Q: The target's lone histidine sits in a loop beside the helices of the binding site. What suits such a surface on this DED domain of CASP8 and FADD-like apoptosis regulator from Pongo abelii?

Target: DYRVLMAEIGEDLDKSDVSSLIFLMKDYMGRGKISKEKSFLDLVVELEKLNLVAPDQLDLLEKCLKNIHRIDLKTKIQK

Starting antibody Fv: VH: QITLKESGPTLVKPTQTLTLTCTFSGFSLTPGNGSISWIRQPPGKALEWLASINDKDRKIYNPSLKSRLTVTKDTSKNQVVLTMTNMDPVDTATYYCAREMLIGFEYWGQGTLVTVSS VL: DIQMTQSPSSLSTSVGDRVTITCRASQDIRDELAWYQQKPGKAPKLLIYDASKLHSGVASRFSGSGSGTDFTFTISSLQPEDVATYFCQQNYDYPDTFGQGTKLEIK

In silico complex, binder last:
């Protein structure tokens, strides 16, 4: 369910969206943790390692999706 | 130094269309670098968010005013333009443009008072 | 839309006093609430974000707390320059919405 949700979100994000998410999350992840042009699922793995994303902890991802004006994807998470 | 400035008419007659321009400097609308919002404040009343636009030209409008609002941008000029149709005296307010980041509205223009009267 | 109800609407107190302002959201907004200061004729200034985090350059006498629906803004010791209107804003969902404000004056 959680894995399916992350895969569906990743399918719907283009490369520039992922770049935006990486840029927004930079201050949370510390210096140089993710190289540019990684996939959304790669980003999720790194955020999980940092305890910033979990099946019951999606608030940072929601904030970022709202910020890039992907309200549709934020709503999908909330359901 | 990040700055934003609103420009446009200060007096508009009922039924006319208002066009306001936000000119900003010290940043550009690039991926993840925030968005520009329009926010208004009637004299003595609460702020009301109107619209936002980001680097990918994704636009979000306040549903209560959506039919009257259009927001566009000109990336080469660092400008965002708000158009609001069918102005009415109740639309008299100070109009702000502001940069929205994850933390909220960190940078604001000085605001421009738009008066709508006959 | 998420409604923000703020109290009190006005407050008059003395320099050095502790000031408390509250804000209630019509639904759970987690910690996604900001507090602003607005002086007459000026644009708002961001003071507190994510309910409790002090924005850069903001004096430490300002603080915020709360989560869910009930939030509190505090000035620990009122200074003359703190005369202003203070308001909350939720940024949990669009449309972003604002409290109607608390006008703070000094006796």
């Amino acid at each position: 369910d959680y894995r399916v949700l992350m895969a569906e979100i990743g399918e719907d994000l283009d490369k520039s969206d992922v770049s935006s998410l990486i840029f927004l999350m930079k201050d949370y992840m510390g210096r140089g943790k993710i190289s540019k042009e990684k996939s959304f699922l790669d980003l999720v793995v790194e955020l999980e390692k940092l305890n910033l994303v979990a099946p019951d902890q999606l608030d940072l991802l929601e904030k970022c999706l709202k910020n890039i004006h992907r309200i549709d994807l934020k709503t999908k998470i909330q359901k | 130094q990040i700055t934003l400035k609103e420009s446009g008419p200060t007096l508009v007659k009922p039924t006319q269309t208002l066009t306001l321009t936000c000119t900003f400097s010290g940043f550009s609308l690039t991926p993840g670098n925030g968005s520009i919002s329009w926010i208004r404040q009637p004299p003595g009343k609460a702020l009301e968010w109107l619209a936002s636009i980001n680097d990918k030209d994704r636009k979000i409008y306040n549903p209560s005013l959506k039919s009257r609002l259009t927001v566009t941008k000109d990336t080469s000029k660092n400008q965002v333009v708000l158009t609001m149709t069918n102005m009415d005296p109740v639309d008299t307010a100070t109009y702000y443009c502001a940069r929205e980041m994850l933390i909220g509205f960190e940078y604001w223009g000085q605001g421009t008072l738009v008066t709508v009267s006959s | 839309d998420i409604q923000m109800t703020q109290s009190p609407s006005s407050l008059s107190t003395s320099v050095g006093d502790r000031v408390t302002i509250t804000c209630r959201a019509s639904q759970d907004i987690r910690d996604e609430l900001a507090w602003y200061q607005q002086k007459p004729g000026k644009a708002p200034k961001l003071l507190i974000y994510d309910a409790s985090k002090l924005h850069s350059g903001v004096a430490s006498r300002f603080s915020g707390s709360g989560s869910g629906t009930d939030f509190t803004f505090t000035i620990s010791s009122l200074q003359p320059e703190d005369v202003a209107t203070y308001f909350c804003q939720q940024n949990y969902d669009y449309p972003d919405t604002f409290g109607q404000g608390t006008k703070l004056e000094i006796k």

A: Structures and binding changes alike come from computation, not measurement. Numbering runs sequentially along each chain; binder residues carry VH or VL, and the rest are the target's.

Q: The first mutant combines VH G32L and I60V with VL N91Q and Y92I. The originals touch Ser20, His69, Lys66 and Lys74/Gln78, respectively. Which way does binding move?

A: Probably nowhere; the prediction is flat. The Ser20 and Gln78 hydrogen bonds go, perhaps offset by new contacts with Phe23 and His69.

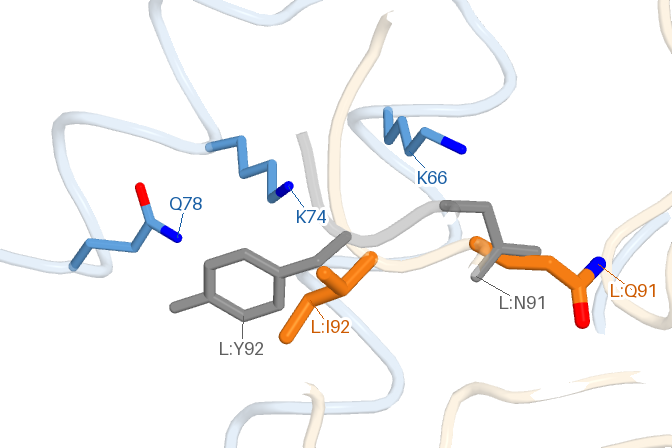
VL Y92I and N91Q near Lys66, Lys74 and Gln78, with old side chains gray, new orange and target blue. Dashes in these pictures mark polar contacts in a single prediction; the discussion ignores those that don't recur across predictions.

Q: VH Asn54 and Arg58 both contact Ile68 and His69, and the arginine pairs with Asp17. Does VH N54T plus R58K bind less or more avidly?

A: Far less avidly, by prediction. No reliable pose emerges, so lost loop contacts are only a possible cause.

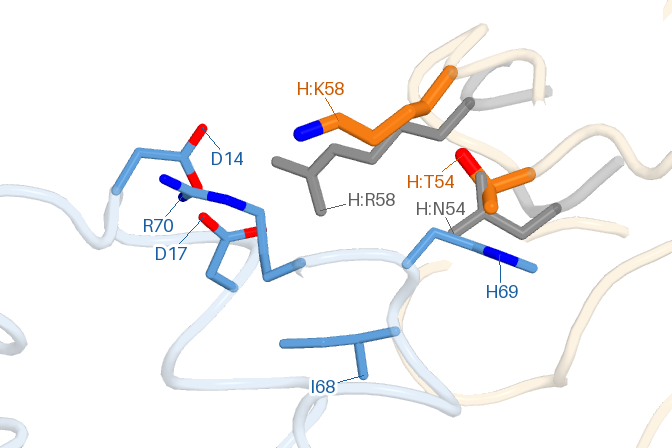
VH R58K and N54T near Asp17, Ile68 and His69.

Q: Take VH G32L and N54D with VL Y92I and D96E, where the originals touch Ser20, Ile68/His69, Lys74/Gln78 and Lys66. Weaker or stronger?

A: Stronger, the model suggests, and this becomes the best design so far. VL Glu96 adds packing to its Lys66 salt bridge, while VH Asp54 rests against His69. This pair probably matters most, since the other substitutions appear in the neutral first mutant.

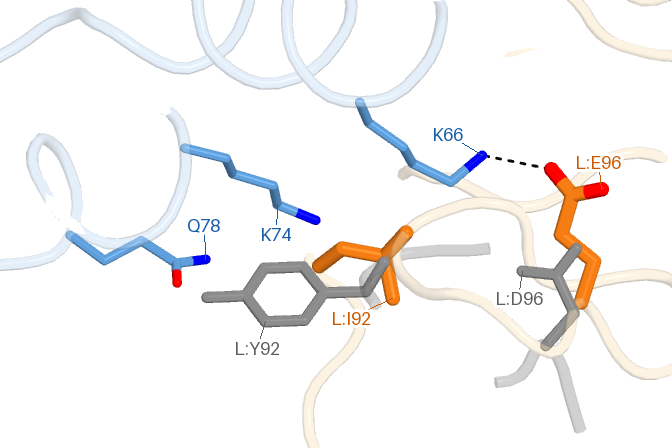
VL Y92I and D96E near Lys66, Lys74 and Gln78.

Q: VL His55 has no lasting contact, and VL Asn91 makes a backbone hydrogen bond with Lys66. What is the net effect of VL H55A and N91Q?

A: None is predicted, so neither stays. The bond persists, presumably indifferent to the side chain.

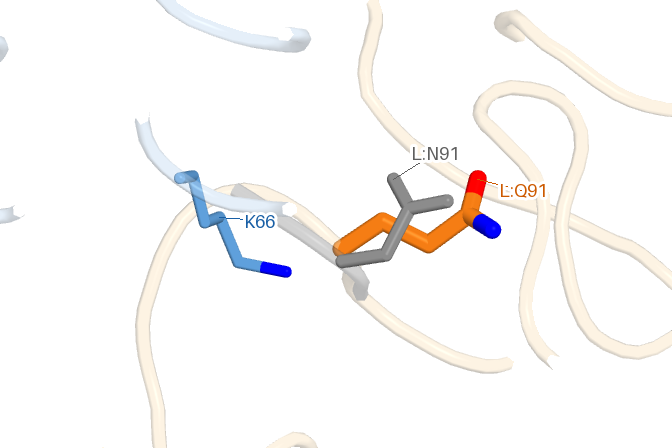
VL N91Q beside Lys66.

Q: Suppose VH Ser35, which grazes Asn67 and His69, takes S35Q, alongside VL N91Y at Lys66. Where does binding go?

A: Sharply downward in the model. VH Gln35 gains a His69 hydrogen bond, but VH Ser52 loses its own, and VH Lys56 loses Asp14. Either larger residue may shift the fit.

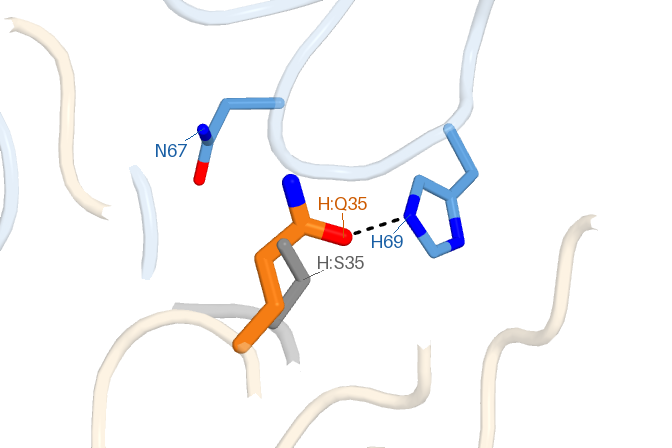
VH S35Q near Asn67 and His69.

Q: Is binding less or more avid after the reversions VH D54N and VL E96D, at the His69 and Lys66 contacts?

A: Much less avid, as computed. VH Asn54 regains its Ile68 bond, but VL Asp96 no longer packs against Lys66, and VH Lys56 loses Asp17. This supports the pair without separating its members.

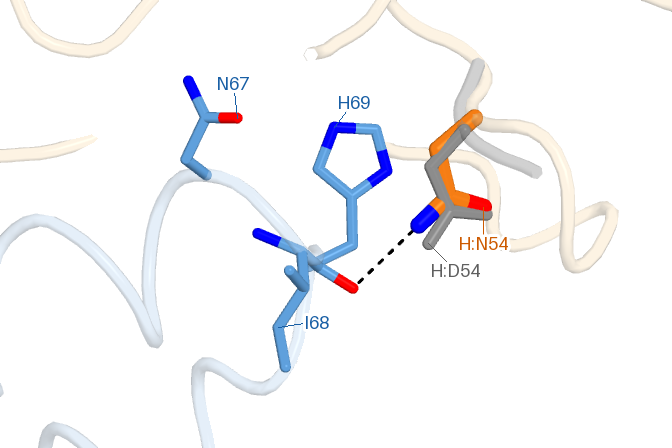
VH D54N near Asn67, Ile68 and His69.

Q: VH Asn33 lies against Phe23, while VH Glu100 pairs with Lys66 and bonds to Asn67. Is VH N33T with E100Q weaker or stronger?

A: Far weaker, the prediction says. VH Thr33 keeps Phe23, but VH Gln100 hardly reaches its partners, suggesting the lost charge is costly.

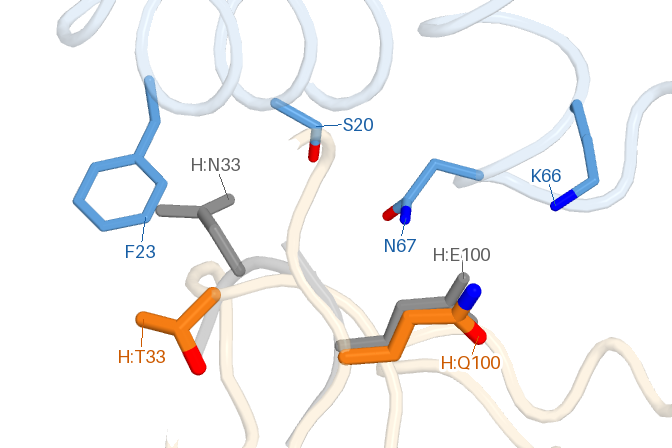
VH E100Q and N33T near Phe23, Lys66 and Asn67.

Q: What is the net effect of VH I53S and D55A, replacing residues that only brush His69 and Ser20?

A: A predicted gain, and both carry forward. Neither new residue adds a contact, but VH Ser35 now hydrogen-bonds to Asn67, so the benefit may be indirect.

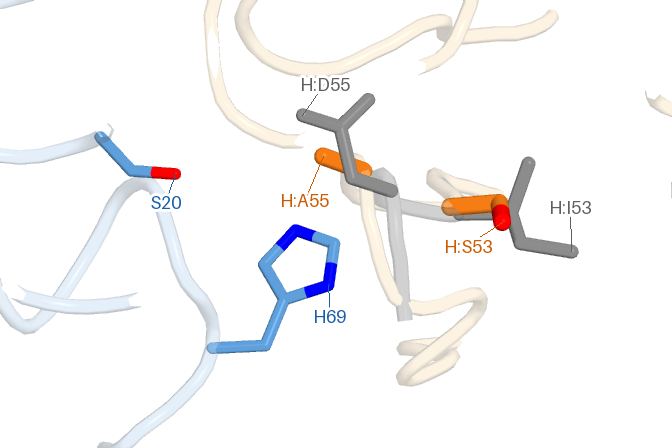
VH I53S and D55A near Ser20 and His69.

Q: If VH I60V shortens a residue lying against His69, and VL H55L replaces one without steady contacts, does binding move?

A: It stays about level in the model, and neither is kept. Valine still meets His69, apparently well enough.

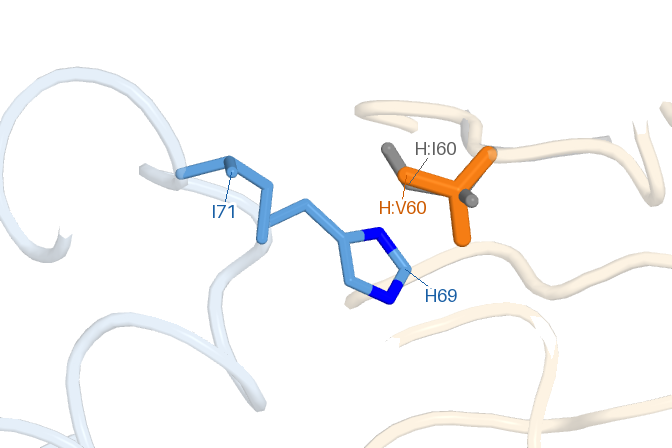
VH I60V near His69 and Ile71.

Q: Does pairing that VL H55L with N91Q, at the Lys66 backbone bond, make binding less or more avid?

A: About equally avid, by prediction, so the design is unchanged. The bond survives, and VL Leu55 finds no steady partner.

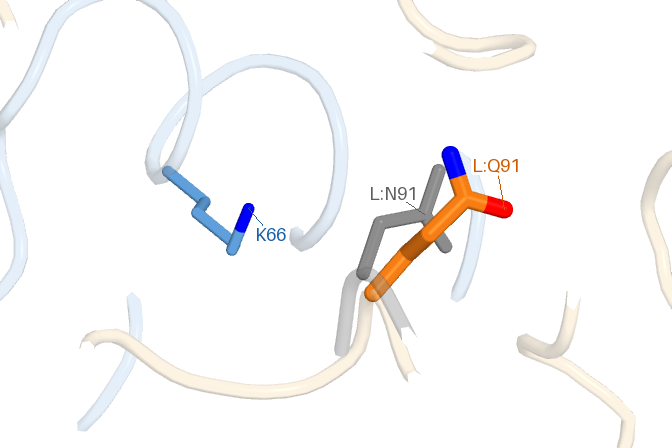
VL N91Q beside Lys66.

Q: VH Leu102 nestles among Leu24, Tyr28, Lys63, Cys64 and Asn67; VL Glu32 pairs with Lys63. Is VH L102N with VL E32F weaker or stronger?

A: Weaker, as modelled. Asparagine bonds to Leu24 and Asn67 but loses Tyr28; phenylalanine meets Asp59 and Lys63 without a salt bridge. Polarity in a greasy patch or the missing charge could be responsible.

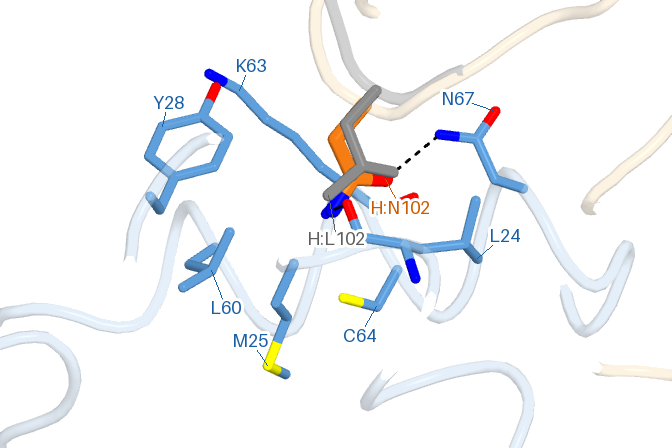
VH L102N among Leu24, Tyr28, Lys63 and Cys64.

Q: VL Asp31 skims Lys63, and framework VL Tyr49 skims Asp27 and Tyr28. What is the net result of VL D31E and Y49S?

A: A computed loss. Neither replacement holds a contact, though such faint interactions hardly explain the drop.

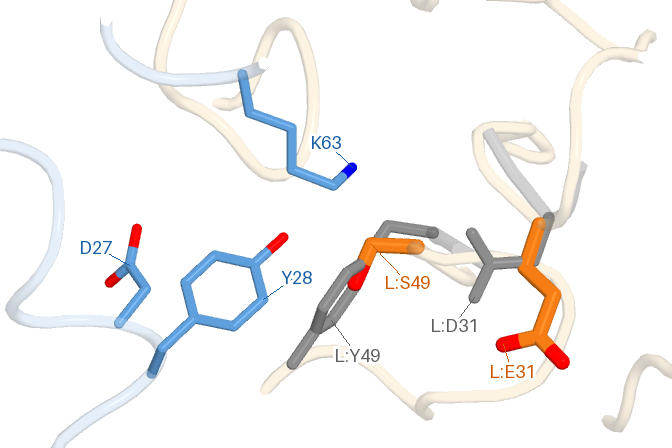
VL Y49S and D31E near Asp27, Tyr28 and Lys63.

Q: With VH N33G, at a residue now just brushing Phe23, and VL N91Q at Lys66, which way does binding go?

A: Neither way, in the prediction, and both are dropped. Glycine also brushes Phe23, suggesting the asparagine adds little.

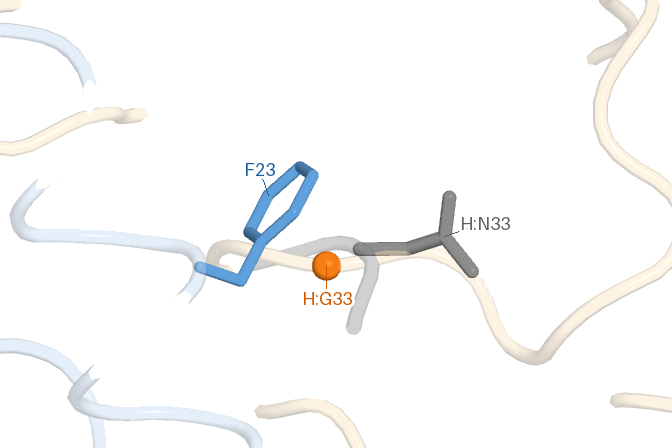
VH N33G beside Phe23.

Q: VH Ser53 grazes His69, and VL Glu96 pairs with Lys66. Does VH S53H with VL E96S bind less or more avidly?

A: Less avidly, the model indicates. VH His53 still only grazes, while VL Ser96 loses Lys66, making the missing salt bridge the likelier cause.

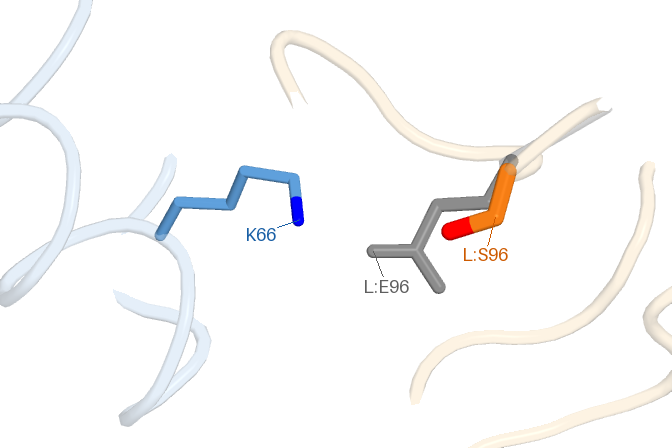
VL E96S beside Lys66.

Q: Consider VH P31T, N33L and S53Q, at positions with faint contact at most, plus VL Y94N, whose tyrosine touches Lys66, His69 and Ile71. Weaker or stronger?

A: Much weaker, by prediction. VH Leu33 packs against Ser20 and Phe23, but VL Asn94 loses His69 and scarcely reaches the others. Losing the ring plausibly dominates, though it is not isolated.

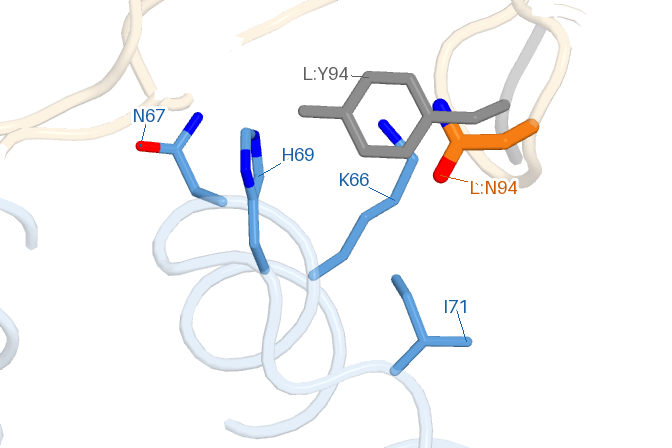
VL Y94N near Lys66, His69 and Ile71.

Q: VH Glu106 sits near the like-charged Asp27. What is the net effect of VH E106D with VL N91Q at Lys66?

A: A slight predicted gain, and both are kept. The Lys66 bond remains, and the shorter aspartate withdraws from Asp27. Eased repulsion is plausible, since earlier mutants containing VL N91Q are neutral.

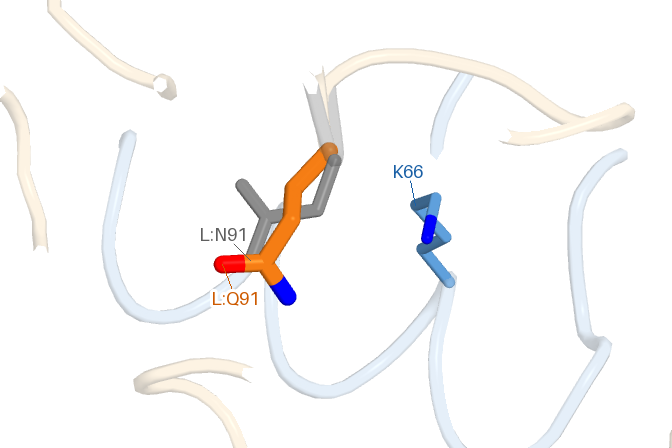
VL N91Q beside Lys66.

Q: VH Ser52 hydrogen-bonds to His69, and VH Leu102 contacts Leu24, Tyr28, Lys63 and Cys64. Where does binding move with VH S52A and L102F?

A: Steeply downward, as computed, with no dependable pose. A lost hydrogen bond or an oversized ring might explain it.

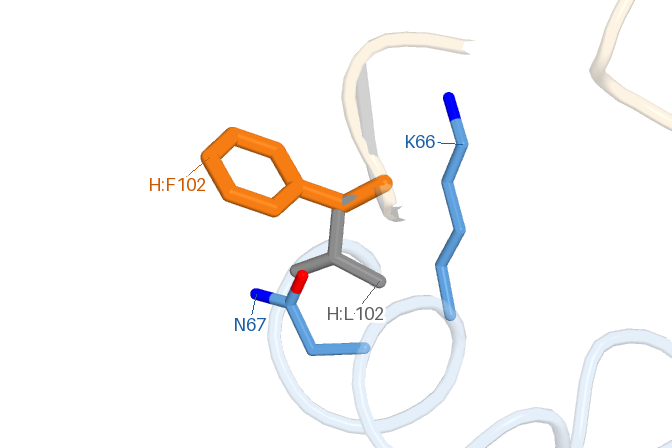
VH L102F near Lys66 and Asn67, with the old binder overlaid on the new pose.

Q: Which design is best overall?

A: The one carrying VH G32L, I53S, N54D, D55A and E106D with VL N91Q, Y92I and D96E. It is predicted to bind far better than the start, with a confidently modelled interface.

Final design: VH: QITLKESGPTLVKPTQTLTLTCTFSGFSLTPLNGSISWIRQPPGKALEWLASSDAKDRKIYNPSLKSRLTVTKDTSKNQVVLTMTNMDPVDTATYYCAREMLIGFDYWGQGTLVTVSS VL: DIQMTQSPSSLSTSVGDRVTITCRASQDIRDELAWYQQKPGKAPKLLIYDASKLHSGVASRFSGSGSGTDFTFTISSLQPEDVATYFCQQQIDYPETFGQGTKLEIK

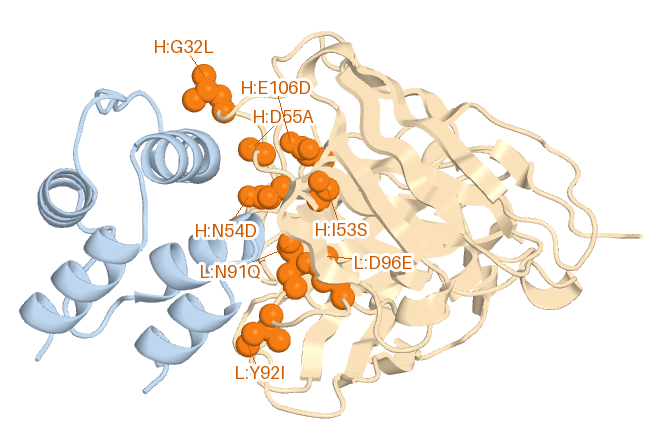
The final complex, with target pale blue, binder pale orange and changed side chains as orange spheres.

Q: What does this target want from a binder?

A: The predictions favor acids facing its lysines: VH Glu100 and VL Glu96 at Lys66, VL Glu32 and VL Asp50 at Lys63, and VL Asp93 at Lys74. Basic VH Lys56 and VH Arg58 answer the Asp14/Asp17 patch.

Around His69, they favor small polar VH Ser35 and VH Ser52, acidic VH Asp54 and aromatic VL Tyr94. Hydrophobic VH Met101, Leu102 and Ile103 in CDR-H3 cover Phe23, Leu24 and Tyr28.

Since substitutions come in groups, individual blame is inferred, but the predictions argue against neutralizing the Lys66 partners, crowding the His69 loop, or making VH Leu102 polar or bulkier.